# Nanobody against a Nonlabens acetyltransferase: what each mutation does at the interface

Target, an acetyltransferase from Nonlabens (possibly one domain of it): MKRKDLEQQYKELGNQLPMQYPDLNFKNHCYWRIALDQAVGDQWNRHISSPAYKNLSDQQLEDVVSHLKSYQQDEKLLDQHNRDSLKWRGKL

Binder, the starting nanobody: EVQLQASGGGLVQAGGSLRLSCAASRSDISGDYFGWYRQAPGKQRELVASITSGGFTFYPDSVKGRFAISRDNAENTVYLQMNSLKPEDTAVYYCNTLTEDQRHFWGQGTQVTVSS

In silico complex, binder last:
Amino acid sequence: MKRKDLEQQYKELGNQLPMQYPDLNFKNHCYWRIALDQAVGDQWNRHISSPAYKNLSDQQLEDVVSHLKSYQQDEKLLDQHNRDSLKWRGKL
Amino acid sequence: EVQLQASGGGLVQAGGSLRLSCAASRSDISGDYFGWYRQAPGKQRELVASITSGGFTFYPDSVKGRFAISRDNAENTVYLQMNSLKPEDTAVYYCNTLTEDQRHFWGQGTQVTVSS
């Protein structure tokens, strides 16, 4: 899959996910944070320059898109990855 | 603050079609995202279609290919075209908007009943 197509999916998925779980009150950037942190195994900002979608490796971007797709159908996974993200950021 | 009014529900035979409308009180909805949700008695509310301000649509597998969401920003209205209706589509349908400041607002529902 071309890099440009993955970047488009990244944007579209992050923007759709707030509609998937309206009661969570997560914004689009919350879903991007959760997926990015999971892909790097830490607070992503420590490893990747902003904006993330331009500076991830192709494999990292594939992993992020895969996580975002999984969240559309698996709220338990989303919750687990959010807890991981908060833990790495010292908020748990 | 946005007030939403869903309409267009009714009784239809299986295989039939209905078009739902969601009218918004605000004069400019171009920056908002919209979703249609349904809830049958005793079941959890579920998303059946969403559309972003840029026009990106999403449908769960249960309705993909049968339902189509669209928006008319000039008329401050969002639509759900429902085709090939099945009895399991029977539910109260609600629209929801997500505003640019990331707040959700719900409309009152409209009943859709699909008879076998």

Structures and outcomes alike are computed: each call on binding comes from a predicted interface score, and nothing here has been measured. Binder residues are numbered straight along the chain, not in an antibody scheme.

The site is mostly helical, running from the target's Glu12 to Asp23, with Lys27 and Asn28 at one edge and Gln72 at another. Its centre is greasy: Met19, flanked by Pro18 and Pro22. Around that sit polar side chains such as Asn15, Gln16 and Gln20, and two acids, Glu12 and Asp23.

In the starting model, the binder's Tyr33 (CDR1), Ser50 (CDR2) and Leu98 (CDR3) all touch the target's Met19. Phe56 and Phe58 (CDR2) lie against Gln16, with Phe56 also reaching Glu12 and Phe58 reaching Gln72. His104 (CDR3) and Trp106 cover Pro22, and Gln102 (CDR3) meets Lys27. From the framework, Tyr37 hydrogen-bonds to the backbone of Met19, Arg45 forms a salt bridge with Asp23, and Leu47 rests on Gln20.

## Step 1: Gly35Val

If Gly35Val is applied to the binder, predicted binding will go down. Gly35 is in CDR1, at the edge of the target's Met19, and touches it only lightly. Val35 does no more than that, even though Ser50 picks up a hydrogen bond to the target's Gln16 in the new model. A likely reason is that the bulkier side chain crowds a spot where glycine takes almost no room. The baseline stays as it was.

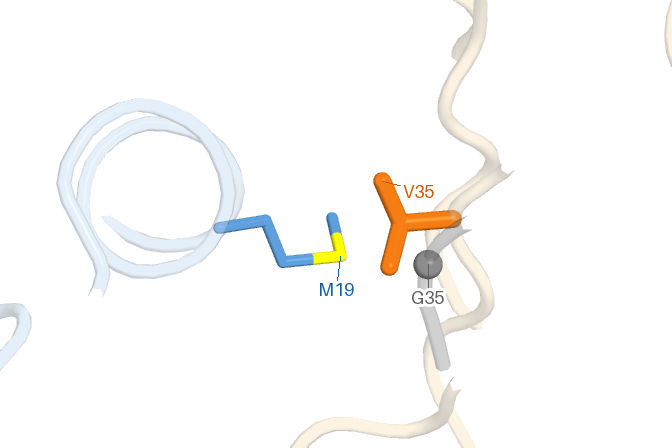
Close-up of Gly35Val near the target's Met19, with the old side chain in gray, the new one in orange and the target in blue. In every panel, a dashed line is a polar contact in that particular model; the text counts only contacts that most of the models share.

## Step 2: Leu98Ala

Binding to the target after Leu98Ala: sharply reduced, tentatively, as the model sees it. Leu98 is a CDR3 residue that sits against the target's Pro18 and Met19, a greasy side chain on a greasy patch. Alanine keeps the hydrophobic character but loses most of the bulk, which probably leaves that patch poorly filled. The model finds no reliable placement for this variant, so its contacts can't be read. The baseline is unchanged.

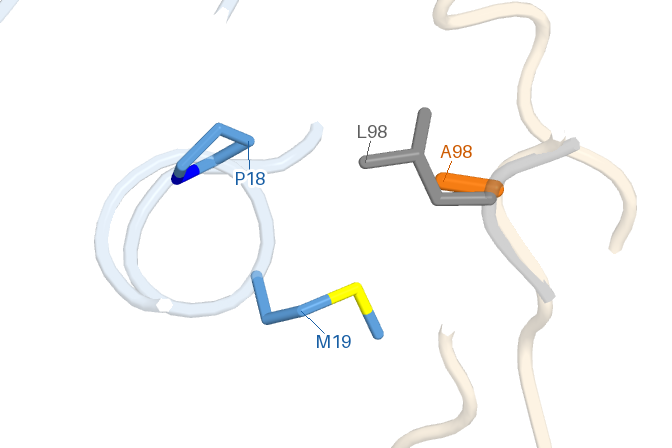
Close-up of Leu98Ala by the target's Pro18 and Met19, with the variant laid onto the earlier design's pose.

## Step 3: Ser50Leu and His104Asn

The Ser50Leu, His104Asn variant is predicted to bind the target worse. In CDR2, Leu50 keeps the contact with the target's Met19 and adds Gln16. In CDR3, Asn104 only grazes Met19 and Pro22, where His104 had sat firmly against Pro22. Elsewhere, Tyr33 gains Gln16 and Gln102 gains Asn28, while Phe56 loses Glu12 and Phe58 loses Gln16. The weaker hold on Pro22 may contribute, but the two mutations arrive together, so neither can be blamed alone. The baseline holds.

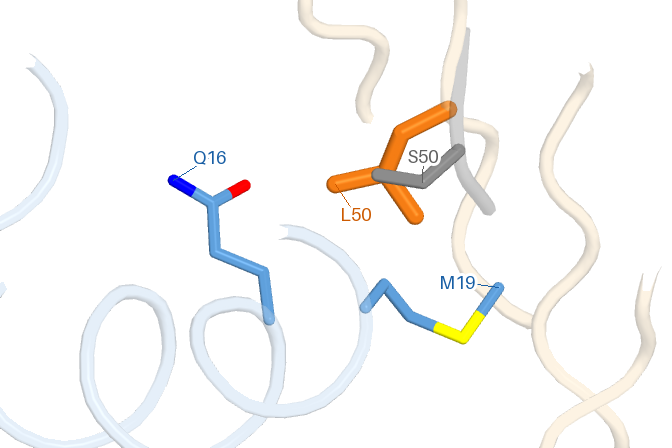
Close-up of Ser50Leu, one of the two mutations, near the target's Gln16 and Met19.

## Step 4: Phe56Arg and Asn96Val

If Phe56Arg and Asn96Val are applied to the binder together, predicted binding will go down. Phe56, in CDR2, lies on the target's Glu12 and Gln16. Arg56 turns toward Gln9 and Glu12 and forms a salt bridge with Glu12, a sensible pairing of opposite charges. In CDR3, Val96 makes fuller contact with Met19 than Asn96 did. Yet Ser50 loses its contact with Met19, and Phe58 trades Gln16 for Gln73. The local gains perhaps don't repay that rearrangement, though the pair can't be separated. The baseline stays.

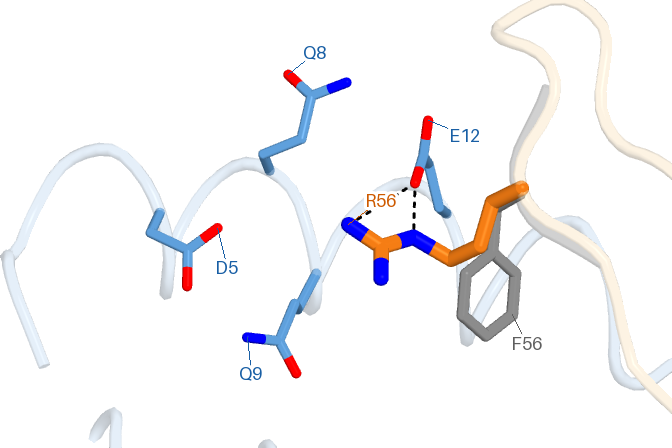
Close-up of Phe56Arg near the target's Asp5, Gln8, Gln9 and Glu12, with the old binder laid onto the new pose.

## Step 5: Phe34Tyr and Glu100Lys

Binding to the target after Phe34Tyr and Glu100Lys: improved, tentatively, by prediction. Residue 34 is in CDR1 and only brushes the target's Met19, as phenylalanine and as tyrosine alike. Residue 100, in CDR3, has no steady contact with the target before or after, although its charge flips from negative to positive. The contacts therefore don't explain the gain, and nothing here says which mutation brings it. Both go into the baseline, which now carries Tyr34 and Lys100.

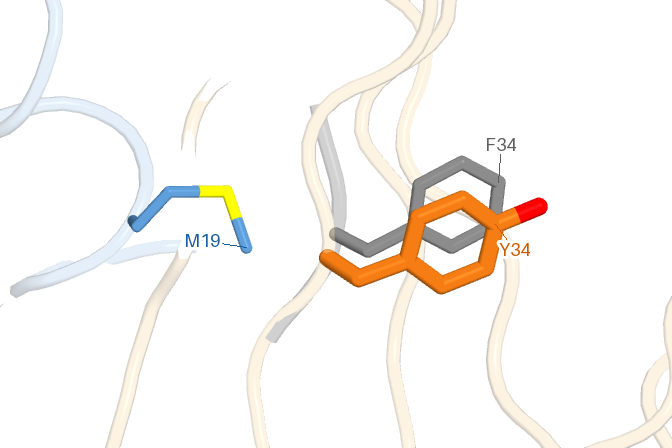
Close-up of Phe34Tyr, one of the two mutations, beside the target's Met19.

## Step 6: Phe58Met

The Phe58Met variant is predicted to bind the target worse. Phe58, in CDR2, spans the target's Gln16 and Gln72. Met58 keeps Gln16 but lets go of Gln72, and neighbouring Phe56 loses its own contact with Gln16. Methionine is hydrophobic too, so greasiness alone doesn't seem to be enough; the broad, flat ring is probably what covers both glutamines. The baseline keeps Phe58.

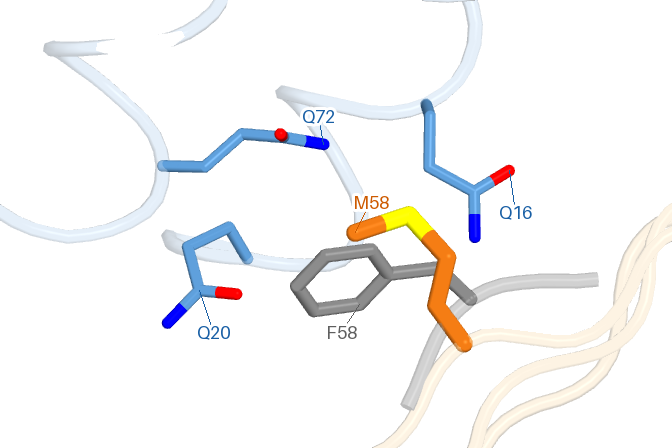
Close-up of Phe58Met near the target's Gln16, Gln20 and Gln72.

## Step 7: Gly35Arg

If Gly35Arg is applied to the binder, predicted binding will go down, and by a lot. This is the CDR1 glycine at the edge of the target's Met19 again, now replaced by a long, charged side chain. Met19 offers arginine no charge partner, and the extra size likely makes matters worse. The model can't settle on a dependable pose, so there are no new contacts to interpret. The baseline keeps Gly35.

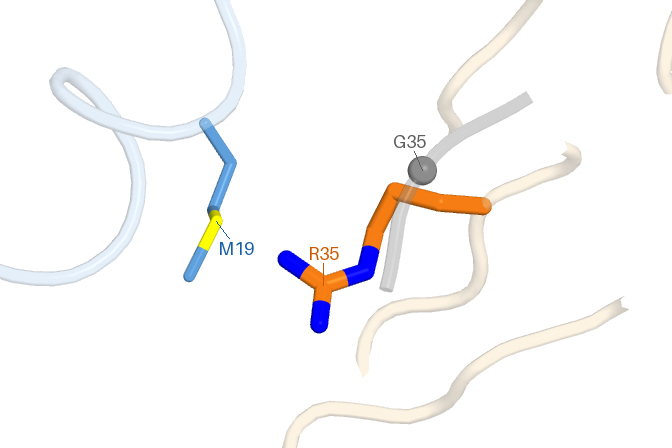
Close-up of Gly35Arg near the target's Met19.

## Step 8: His104Glu

Binding to the target after His104Glu: much reduced, tentatively, in the model's estimate. His104 is in CDR3, resting on the target's Pro22. Glutamate brings a negative charge to a nonpolar proline whose next residue in the chain is Asp23, also negative, so the charge is likely unwelcome. The resulting pose is too uncertain to show where Glu104 goes. His104 remains in the baseline.

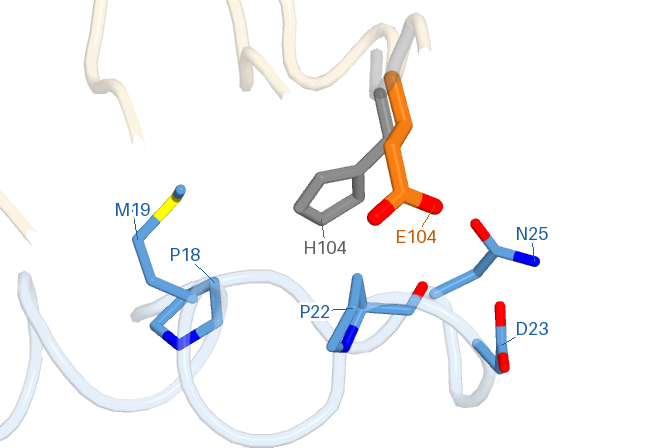
Close-up of His104Glu near the target's Pro18, Met19, Pro22, Asp23 and Asn25, with the variant laid onto the earlier design's pose.

## Step 9: Gly35Val, on the newer baseline

The Gly35Val variant is predicted to bind the target worse. This repeats the first mutation, now alongside Tyr34 and Lys100. Here Val35 does sit properly against the target's Met19. Leu47 also reaches Met19, Thr52 hydrogen-bonds to Glu12, and Gln102 hydrogen-bonds to the backbone of Asn28. On paper that is a richer interface, so the listed contacts don't explain the drop; a cost of added bulk at this position remains a reasonable guess. The baseline doesn't move.

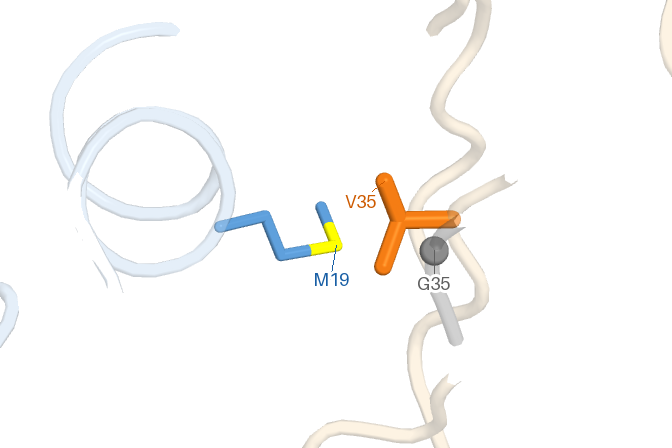
Close-up of Gly35Val beside the target's Met19, in the newer baseline.

## Step 10: Tyr33Lys and Tyr34Leu

If Tyr33Lys and Tyr34Leu are applied to the binder together, predicted binding will go down steeply. Both are in CDR1. Tyr33 lies against the target's Asn15 and Met19, while Tyr34 only skims Met19. Lysine puts a positive charge next to the greasy Met19, which is a plausible problem, but Leu34 changes at the same time and the blame can't be assigned. No trustworthy pose emerges for the pair. The baseline keeps both tyrosines.

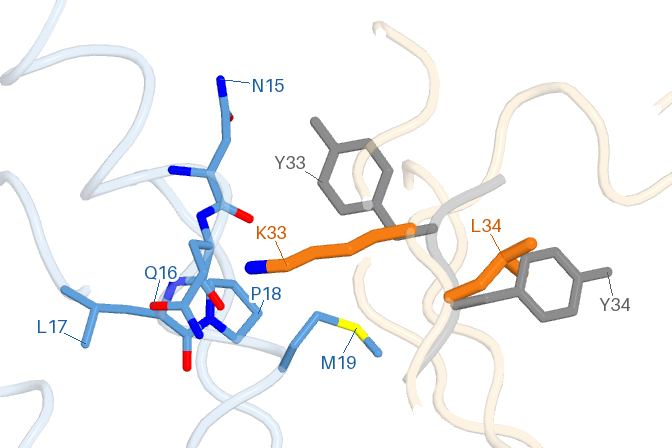
Close-up of Tyr33Lys and Tyr34Leu near the target's Asn15, Gln16, Leu17, Pro18 and Met19, with the variant laid onto the earlier design's pose.

## Step 11: Gly35Tyr

Binding to the target after Gly35Tyr: heavily reduced, tentatively, going by the prediction. The CDR1 glycine beside the target's Met19 now becomes a large aromatic residue. Tyrosine can suit a methionine surface in general, so size is the likelier objection here. The modelled placement is again too unsure to yield contacts. Gly35 stays in the baseline.

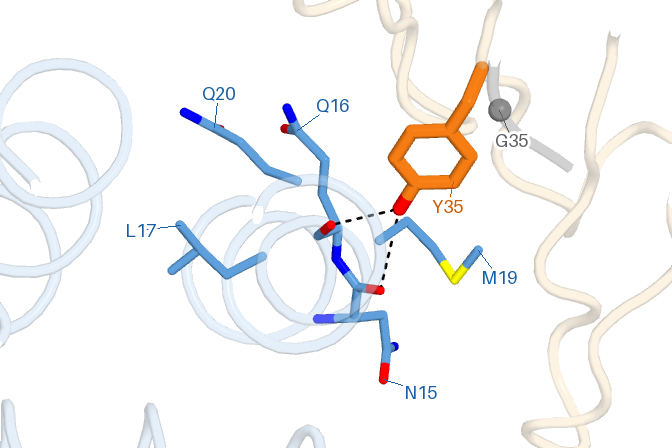
Close-up of Gly35Tyr near the target's Asn15, Gln16, Leu17, Met19 and Gln20.

## Step 12: Phe58Tyr

The Phe58Tyr variant is predicted to bind the target about as well. In CDR2, Tyr58 keeps both of Phe58's contacts, with the target's Gln16 and Gln72. The aromatic ring is retained, which probably accounts for the steady result, and the added hydroxyl shows no new contact. With nothing gained, the baseline keeps Phe58.

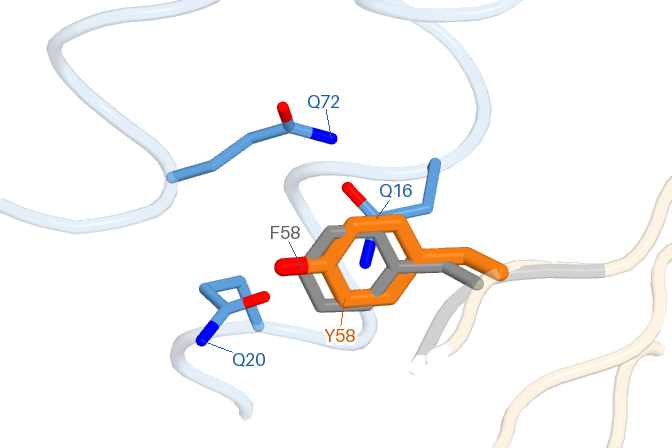
Close-up of Phe58Tyr near the target's Gln16, Gln20 and Gln72.

## Step 13: Tyr33Trp

If Tyr33Trp is applied to the binder, predicted binding will go down by a wide margin. Trp33, in CDR1, still touches the target's Asn15 and Met19, just as Tyr33 does. The one recorded loss is next door in CDR2, where Phe56 comes off Gln16. That seems small for so large a drop; the bigger ring may be straining the fit, but the contacts don't settle it. The baseline keeps Tyr33.

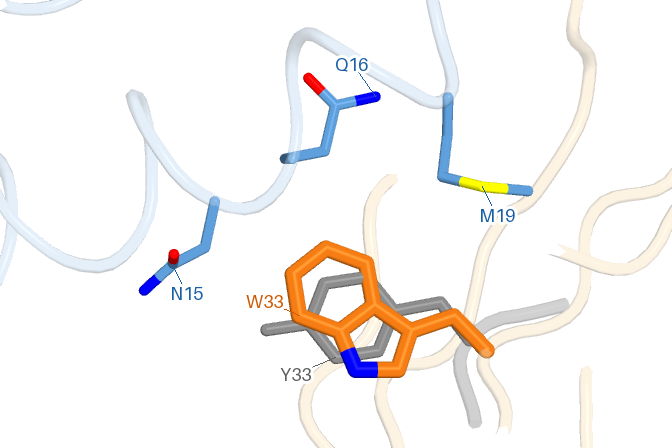
Close-up of Tyr33Trp near the target's Asn15, Gln16 and Met19.

## Step 14: Leu98Glu

Binding to the target after Leu98Glu: strongly reduced, tentatively, by the model's reckoning. Leu98 is the CDR3 residue resting on the target's Pro18 and Met19. Glutamate swaps a greasy side chain for a charged one, and neither target residue can offer a countercharge. The model gives no pose worth reading contacts from. Leu98 stays in the baseline.

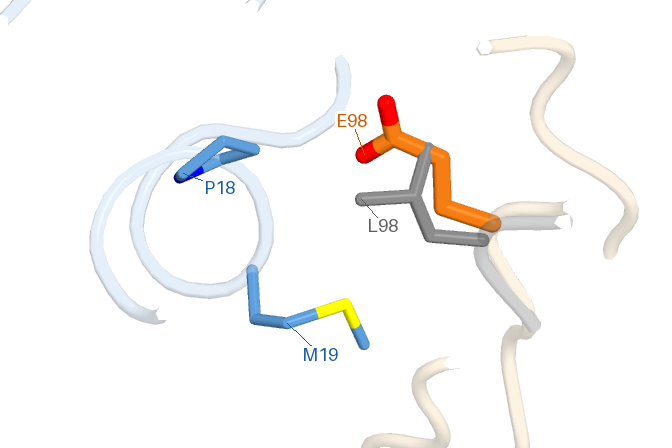
Close-up of Leu98Glu by the target's Pro18 and Met19, with the variant laid onto the earlier design's pose.

## Step 15: Tyr33Asn

The Tyr33Asn variant is predicted to bind the target better. In CDR1, Asn33 still touches the target's Met19, and it swaps Tyr33's packing against Asn15 for a hydrogen bond to that residue's backbone. Nearby, Thr52 now touches Gln16, and Gln102 hydrogen-bonds to the backbone of Asn28. A smaller side chain here may let the surrounding loops sit closer. Asn33 joins the baseline.

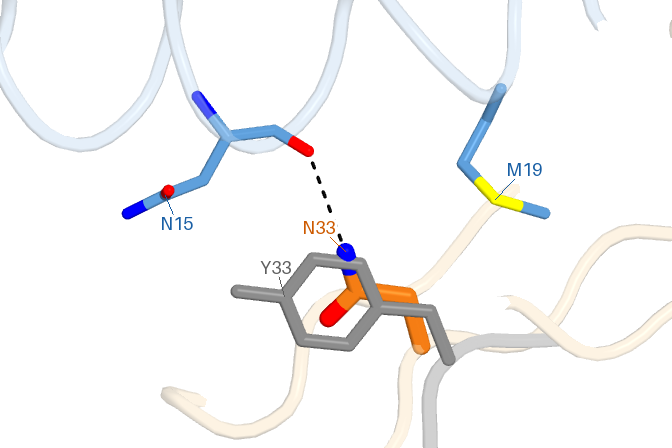
Close-up of Tyr33Asn near the target's Asn15 and Met19.

## Step 16: Thr52Asn

If Thr52Asn is applied to the binder, predicted binding will go down. Thr52, in CDR2, touches the target's Asn15 and Gln16 in the current baseline. Asn52 has no steady contact with the target, and Asn33 loses its hydrogen bond to the backbone of Asn15. Both side chains are polar and not far apart in size, so the lost contacts are a better explanation than any broad chemical mismatch. Thr52 stays in the baseline.

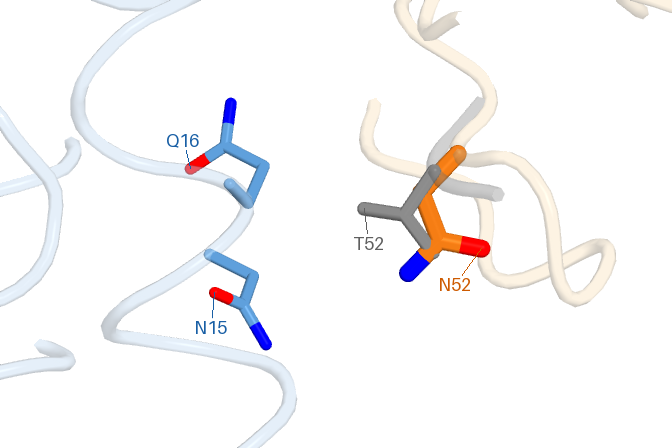
Close-up of Thr52Asn near the target's Asn15 and Gln16.

## Step 17: Asn33Thr

Binding to the target after Asn33Thr: improved, tentatively, again as a prediction. Thr33 gives up the hydrogen bond to the backbone of the target's Asn15 but stays on Met19. Around it, Leu47 and Asn96 also settle on Met19, and Phe56 reaches Leu13. The compact threonine perhaps leaves room for those neighbours, whose contacts seem to outweigh the lost hydrogen bond. Thr33 enters the baseline.

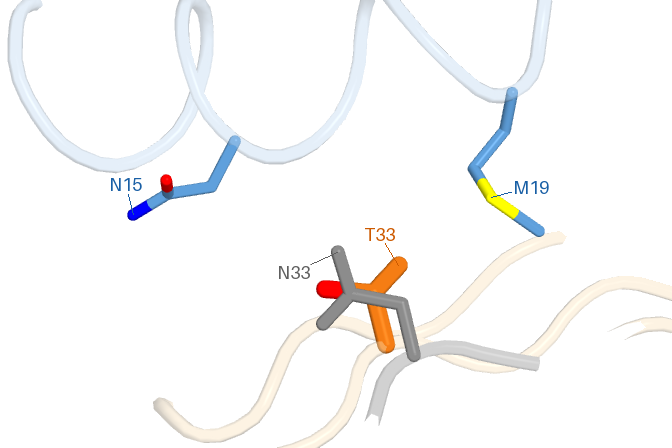
Close-up of Asn33Thr near the target's Asn15 and Met19.

## The final design

The last baseline is the best design overall, with Thr33, Tyr34 and Lys100 replacing Tyr33, Phe34 and Glu100. It is predicted to bind far better than the start, and its modelled interface is confident.

Binder, the final design: EVQLQASGGGLVQAGGSLRLSCAASRSDISGDTYGWYRQAPGKQRELVASITSGGFTFYPDSVKGRFAISRDNAENTVYLQMNSLKPEDTAVYYCNTLTKDQRHFWGQGTQVTVSS

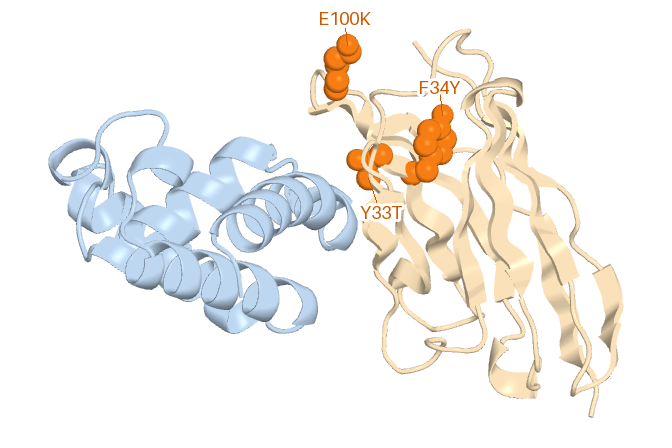
The whole final complex, with the target in pale blue, the binder in pale orange, and the side chains that differ from the start shown as orange spheres.

## What this target wants from a binder

The predictions favor a binder that closes snugly over the target's Met19 and its flanking prolines. Position 98 needs a full-sized greasy side chain against Pro18 and Met19: both alanine and glutamate there cost a great deal. Position 104 favors histidine on Pro22. Glutamate is strongly disfavored, and asparagine looks weaker, though it was only tried together with Ser50Leu.

CDR1 should stay slim. Position 35 favors glycine, since valine, arginine and tyrosine all lose out. At position 33, asparagine improves on tyrosine and threonine improves on asparagine, while tryptophan is much worse; lysine also fares badly, but only alongside Tyr34Leu.

In CDR2, position 58 wants an aromatic ring over Gln16 and Gln72: phenylalanine and tyrosine do equally well, and methionine falls short. Threonine at 52 is preferred to asparagine, and in the final model it touches Asn15 and Gln16 and hydrogen-bonds to Glu12. Phenylalanine at 56 looks worth keeping, with the caution that arginine was only tested next to Asn96Val.

Tyr37 on Met19, Arg45 paired with Asp23, and Trp106 on Pro22 run through the starting and final models, but none was mutated, so their importance is inferred from contacts alone. The benefit of Tyr34 with Lys100 is predicted for the pair, and its cause remains open.

What to avoid, on these predictions, is bulk at position 35, a shortened or charged side chain at 98, and a negative charge at 104. New contacts alone are also a poor guide: several variants gain them and are still predicted to bind worse.